# Fitting a helical minibinder to a putative pre-16S rRNA nuclease

The site on this putative pre-16S rRNA nuclease from the Parcubacteria group posed a mixed chemical problem. Its strands and helices presented hydrophobic side chains among charged and polar groups, so a binder had to cover the greasy surface without leaving polar atoms buried and unpaired. No experiment stands behind these structures or outcomes; all are computed predictions.

Target sequence: MRVLGIDYGTKRIGVAIGDSEAKVAVPLATLEMKNVKLKMQNVVSEIVRIMKEEDIELVVMGQGGKGSMEAKVREFAQRLRKFVPVEIVDEHFTTVQVERAMKGYGKARKGIDKDAAAAALILQGWLDRLAKA

Starting binder, 65 residues long: MTKEIIDFMKIVMQKLENQMERIKSSGKPDPKARKLLKILKRLYRRAKKFYKKAKKEEEEEEEEQ

Folding the sequences together gives this model.
Amino acid sequence: MRVLGIDYGTKRIGVAIGDSEAKVAVPLATLEMKNVKLKMQNVVSEIVRIMKEEDIELVVMGQGGKGSMEAKVREFAQRLRKFVPVEIVDEHFTTVQVERAMKGYGKARKGIDKDAAAAALILQGWLDRLAKA
Amino acid sequence: MTKEIIDFMKIVMQKLENQMERIKSSGKPDPKARKLLKILKRLYRRAKKFYKKAKKEEEEEEEEQ
Repeated sequence: MRVLGIDYGTKRIGVAIGDSEAKVAVPLATLEMKNVKLKMQNVVSEIVRIMKEEDIELVVMGQGGKGSMEAKVREFAQRLRKFVPVEIVDEHFTTVQVERAMKGYGKARKGIDKDAAAAALILQGWLDRLAKA
Repeated sequence: MTKEIIDFMKIVMQKLENQMERIKSSGKPDPKARKLLKILKRLYRRAKKFYKKAKKEEEEEEEEQ
């Protein structure tokens, strides 16, 4: 099953792709939010285009930490749910290696697509949970 | 910091290499196995590209110390 990982942000959205048989996630892209009102619809359309190109059957999103970001994540997920199932996951259900990488992601240097890397870490955590089944 | 991400990507690449070898060593692959192999190769290429970019950034930081 082909799966897309999303790390939602108000300025940028990280995108990763994985496969539940391979149980591996990799960074794919970062999408930019240029104009919040118009860009929200355009970003949703871009994600839908990626879903069709990659034969995506499920989207996984991190819950967005605490406060207003969590609410924004839920709102974005509802928009995507019109097209594909969306699971929102707790970012704390990961292996030790994924947890360590997630702690370092915020300190990543310029030149690394850190938003796409964060999406890959979120998706990998979800895939690791499936492996235990 | 960057080390943790690089270490994670090494694990990802190793998993992909192992799965591709398993398919190749199982004899003549059926159409489903060929599709999975193409998916794995694409994922590996993306992981390697990201890994190389992260390694280059780590080397540049060490040179600027």

The binder laid two helices across the site. Each edit was made on the parent sequence, meaning the best design up to that point.

## 1. Ile11Val

With Ile11Val in the first helix, the binder's predicted hold on the target stayed about the same. Isoleucine had rested against target Gln97, which the shorter valine only grazed, suggesting that this contact mattered little. Ile11 was kept.

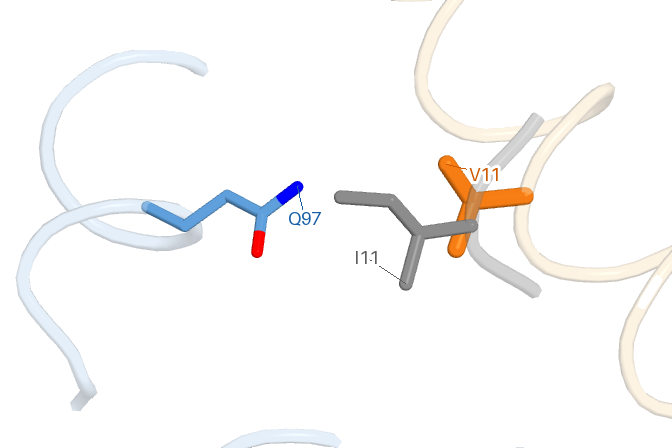
Ile11Val beside target Gln97, with the old side chain gray, the new one orange and the target residue blue. Throughout, dashed lines are the polar contacts of just the one model drawn; the text counts only contacts that most of the models share.

## 2. Arg46Tyr

With Arg46Tyr in the second helix, predicted affinity rose. Arginine had lain against target Val26 and Leu28 and formed a salt bridge with Glu54. Tyrosine kept Leu28, exchanged Val26 for Ile17, and both touched and hydrogen-bonded to Glu54. Its ring probably suited the hydrophobic strand residues, while its hydroxyl still gave the acid a partner. The edit was carried forward.

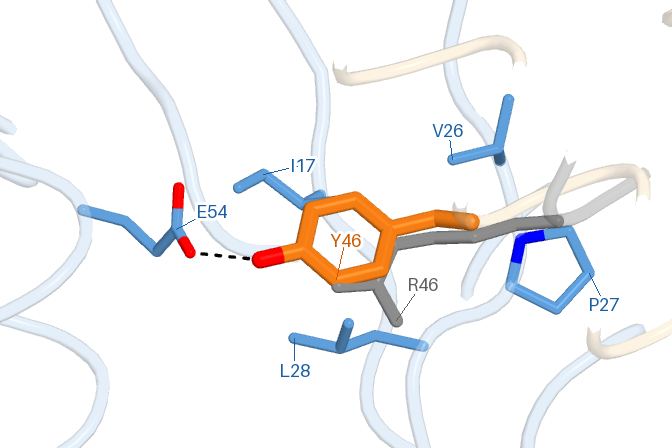
Arg46Tyr among target Ile17, Val26, Leu28 and Glu54.

## 3. Val12Gln

Set against the parent sequence, the Val12Gln variant was predicted to bind better. Valine, in the first helix, had only skimmed target Val24, Ala25 and Val26. Glutamine settled against Val24 and hydrogen-bonded to the Ala25 backbone and Gln124. Its amide apparently bridged polar groups on a target strand and helix, which valine could not do. The edit joined the parent sequence.

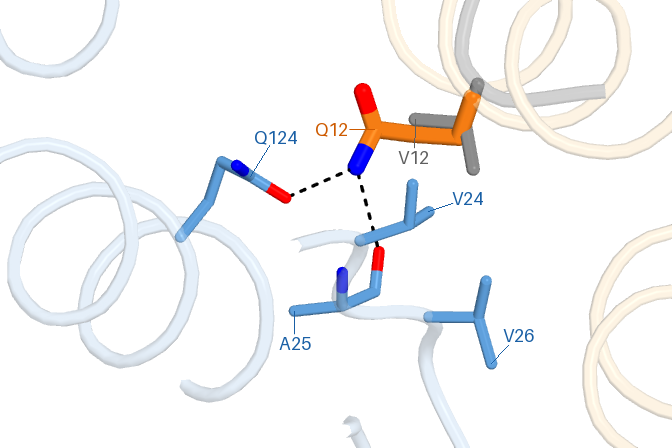
Val12Gln with target Val24, Ala25, Val26 and Gln124.

## 4. Ile39Thr

The Ile39Thr variant was modelled as about as good a binder as the parent sequence. In the second helix, isoleucine had touched target Arg2 and Asp19. Threonine kept Asp19 and hydrogen-bonded to Arg2, perhaps an even trade of packing for polar contact. Ile39 stayed.

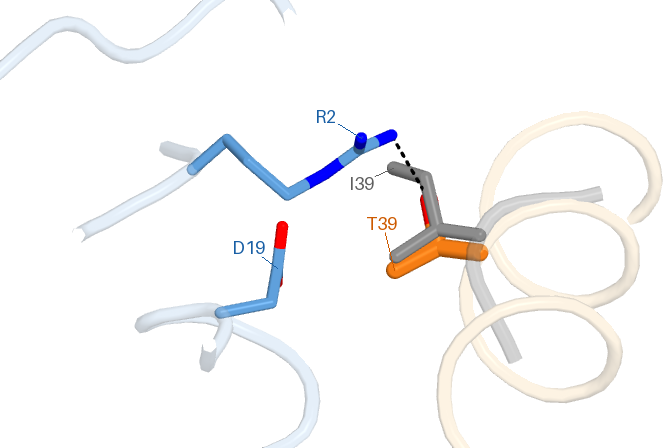
Ile39Thr beside target Arg2 and Asp19.

## 5. Phe8Trp

As for Phe8Trp, predicted binding was essentially unaffected. Either ring reached from the first helix to target Ala120, Leu121 and Gln124. This helical patch seemed to accommodate a larger aromatic without rewarding it, and Phe8 remained.

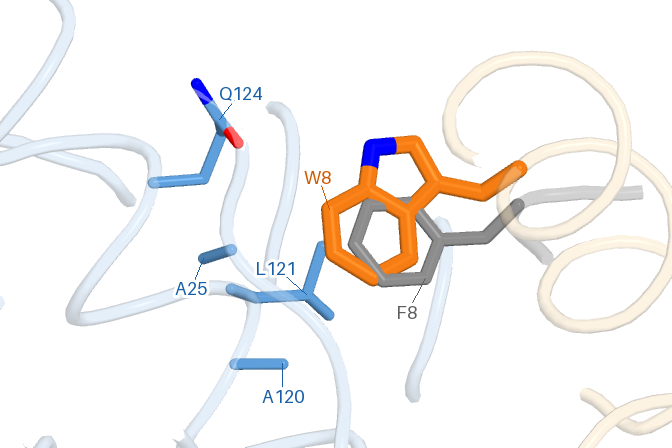
Phe8Trp against target Ala120, Leu121 and Gln124.

## 6. Gln12Leu

Once Gln12Leu was present, the binder's predicted hold loosened. Leucine touched target Val26 instead of Val24 and could not hydrogen-bond to Ala25 or Gln124. The binder also shifted, and its Phe8 lost target Ala120 and Gln124. Since valine had also fared worse than glutamine, polar bonding probably mattered more here than hydrophobic bulk. Gln12 was retained.

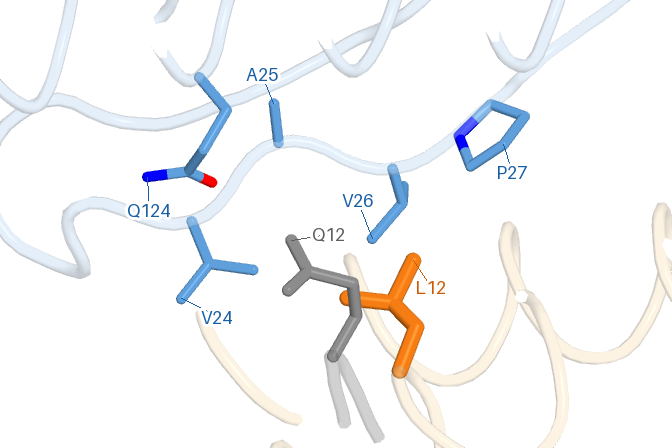
Gln12Leu with target Val24, Ala25, Val26 and Gln124.

## 7. Phe8Ile

With Phe8Ile, computed affinity fell. Isoleucine kept target Leu121 but lost Ala120 and Gln124. Phenylalanine and tryptophan had both spanned that patch, so a broad ring seemed to cover it better than a compact, branched side chain. The edit was dropped.

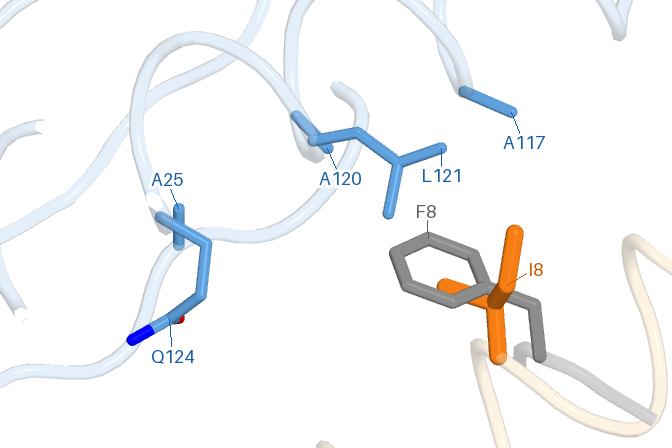
Phe8Ile near target Ala120, Leu121 and Gln124.

## 8. Leu16Tyr

Compared with the parent sequence, the Leu16Tyr variant was predicted to bind far worse. Leucine, in the first helix, had nestled against target Val24, which tyrosine scarcely met. The rigid, polar-tipped ring may have fitted poorly, though the contacts alone did not explain so large a loss. Leu16 stayed.

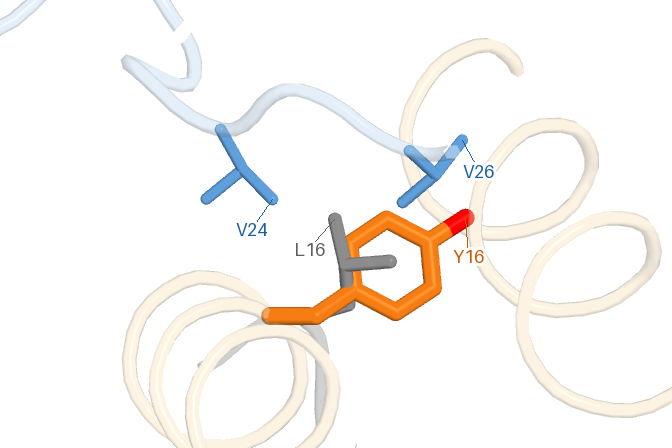
Leu16Tyr beside target Val24 and Val26.

## 9. Met1Ser

The Met1Ser variant was a better predicted binder than the parent sequence. At the binder's amino terminus, methionine had leaned on target Lys107 and Ala108. Serine instead made a backbone-to-backbone hydrogen bond with target Ala101, and among other changes, binder Ile5 gained target Met102. Because the bond used the main chain, the benefit may have come from a small residue letting the terminus settle against the target helix. The edit was carried forward.

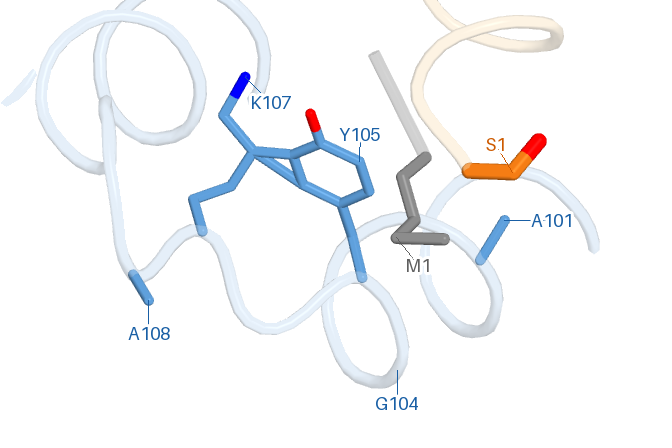
Met1Ser with target Ala101, Lys107 and Ala108.

## 10. Thr2Ile

In the case of Thr2Ile, computed binding hardly changed. Threonine, at the start of the first helix, had no steady partner, whereas isoleucine reached target Ile112. Extra hydrophobic contact at this edge apparently added little, and Thr2 was kept.

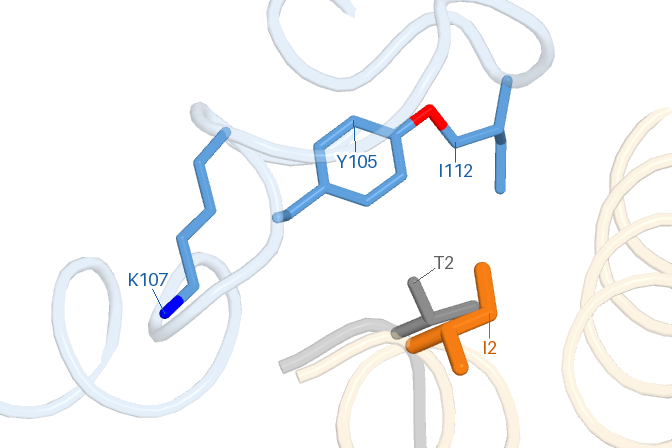
Thr2Ile near target Tyr105, Lys107 and Ile112.

## 11. Lys53Arg

With Lys53Arg in place, the binder's modelled grip held steady. Both positively charged side chains formed a salt bridge from the second helix to target Asp113, consistent with a like-for-like exchange. Lys53 remained.

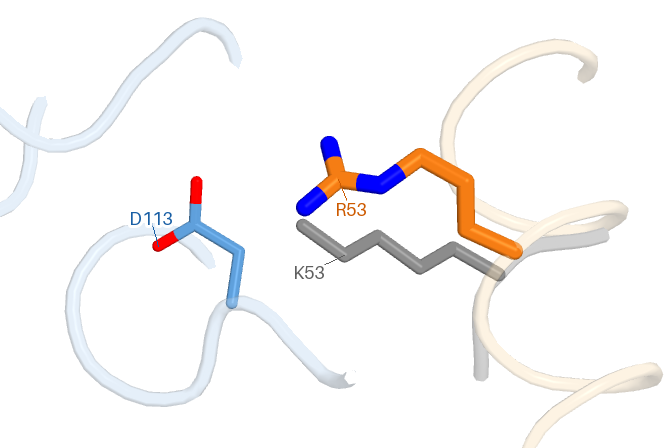
Lys53Arg beside target Asp113.

## 12. Leu40Glu

With Leu40Glu, predicted affinity stayed about where it was. Both residues reached from the second helix to Ala22 in a target loop. Glutamate's methylene groups may have supplied that contact while its charge remained in water. The edit was not adopted.

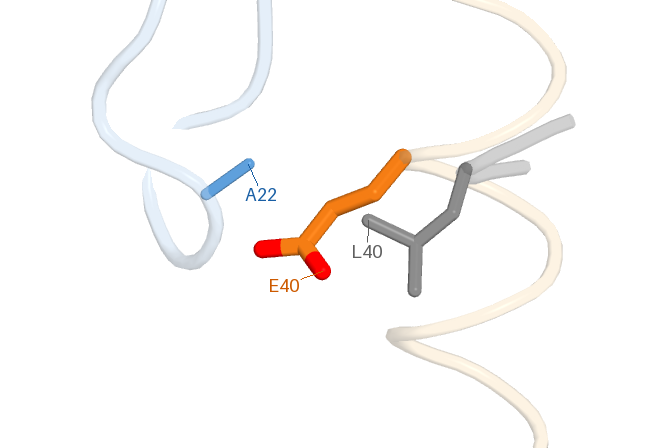
Leu40Glu beside target Ala22.

## 13. Glu64Tyr

Weighed against the parent sequence, the Glu64Tyr variant was roughly equivalent in predicted binding. At the far end of the second helix, neither residue made steady contact with the target, which probably explained the indifference. Glu64 stayed.

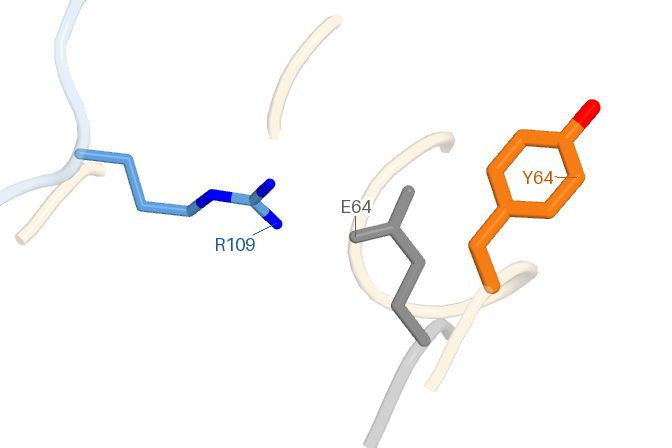
Glu64Tyr shown with target Arg109.

## 14. Glu57Gln

The Glu57Gln variant was expected to bind about as well as the parent sequence. Glutamate, late in the second helix, had rested on target Lys110, while glutamine only brushed Lys110 and Ile112. Neither the charge nor that loop contact seemed essential. Glu57 was retained.

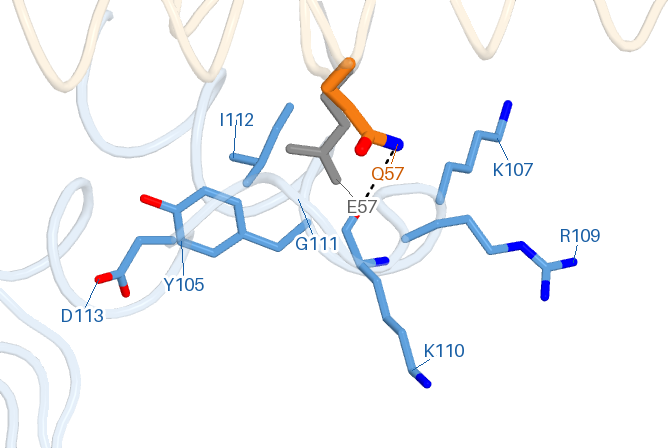
Glu57Gln near target Lys110 and Ile112.

## 15. Lys53Tyr

As for Lys53Tyr, modelled binding was largely unaffected. Tyrosine gave up the salt bridge to target Asp113 and found no lasting replacement. With lysine, arginine and tyrosine faring alike, that bridge probably contributed little, as is common for ion pairs exposed to water. The parent sequence was unchanged.

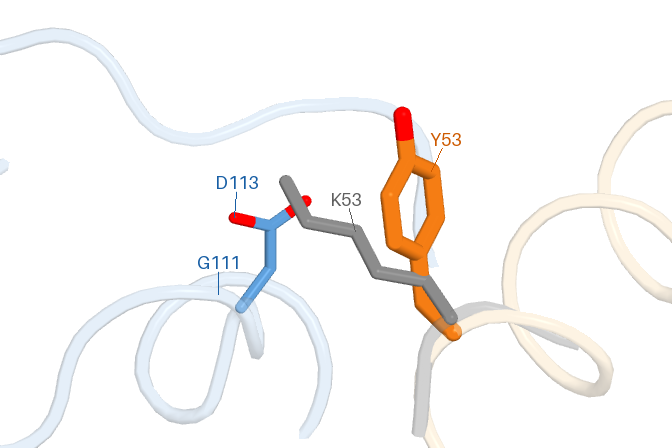
Lys53Tyr with target Gly111 and Asp113.

## 16. Arg42Asn

When Arg42Asn was present, the predicted hold remained much the same. In the second helix, arginine had formed a salt bridge with target Glu54 but sat near the like charge of target Arg2. Asparagine lost the bridge and hydrogen-bonded to Arg2, so relief from repulsion may have offset the lost attraction. Arg42 stayed.

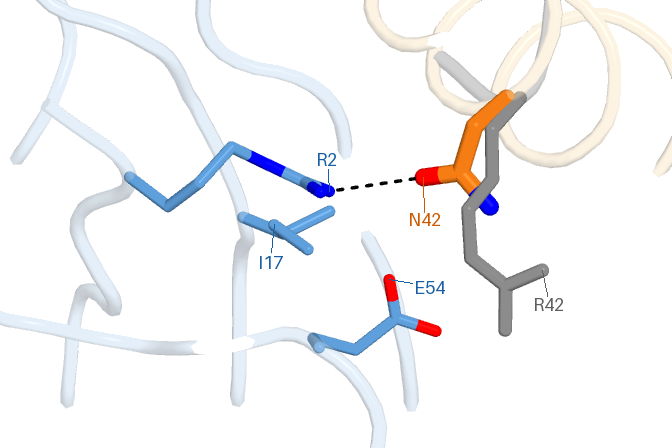
Arg42Asn among target Arg2, Ile17 and Glu54.

## 17. Phe50Tyr

With Phe50Tyr, computed affinity stayed roughly level. Both rings extended from the second helix onto target Pro27 and Asp113, and tyrosine added a hydrogen bond to the Asp113 backbone. That bond may only have repaid the cost of taking the hydroxyl out of water. Phe50 was kept.

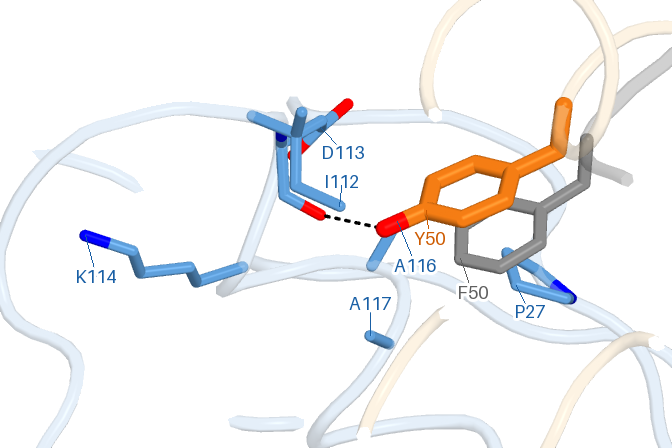
Phe50Tyr against target Pro27 and Asp113.

## What the target wants from a binder

The best design carried Met1Ser + Val12Gln + Arg46Tyr and was predicted to bind far better than the starting binder, with a confidently modelled interface.

Final sequence: STKEIIDFMKIQMQKLENQMERIKSSGKPDPKARKLLKILKRLYRYAKKFYKKAKKEEEEEEEEQ

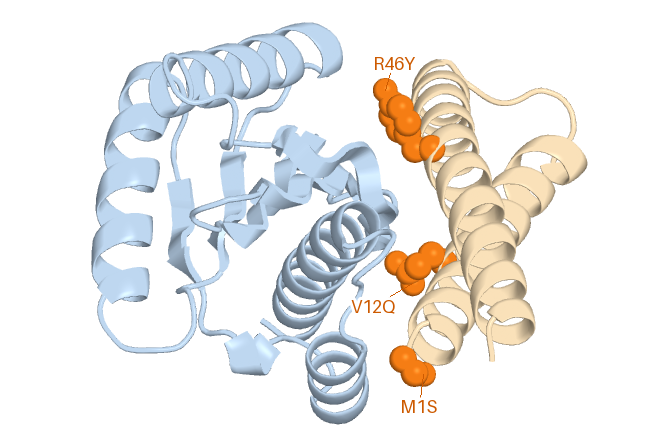
The final complex, with the target pale blue, the binder pale orange and the side chains of Met1Ser + Val12Gln + Arg46Tyr as orange spheres.

The predictions favored hydrophobic coverage combined with well-placed hydrogen bonds. On the binder's first helix, that meant an aromatic ring at position 8 over target Ala120 and Leu121, glutamine at 12 linking the target's Ala25 backbone and Gln124, and leucine at 16 against target Val24. Serine was preferred to methionine at the terminus. On the second helix, they favored tyrosine at 46, covering target Ile17 and Leu28 while bonding to Glu54, and accepted either phenylalanine or tyrosine at 50.

The edits tried at binder positions 2, 11, 39, 40, 42, 53, 57 and 64 made little predicted difference, even when they added a contact. The changes to avoid were isoleucine in place of the ring at 8, an aliphatic residue in place of the amide at 12 and, above all, tyrosine at 16.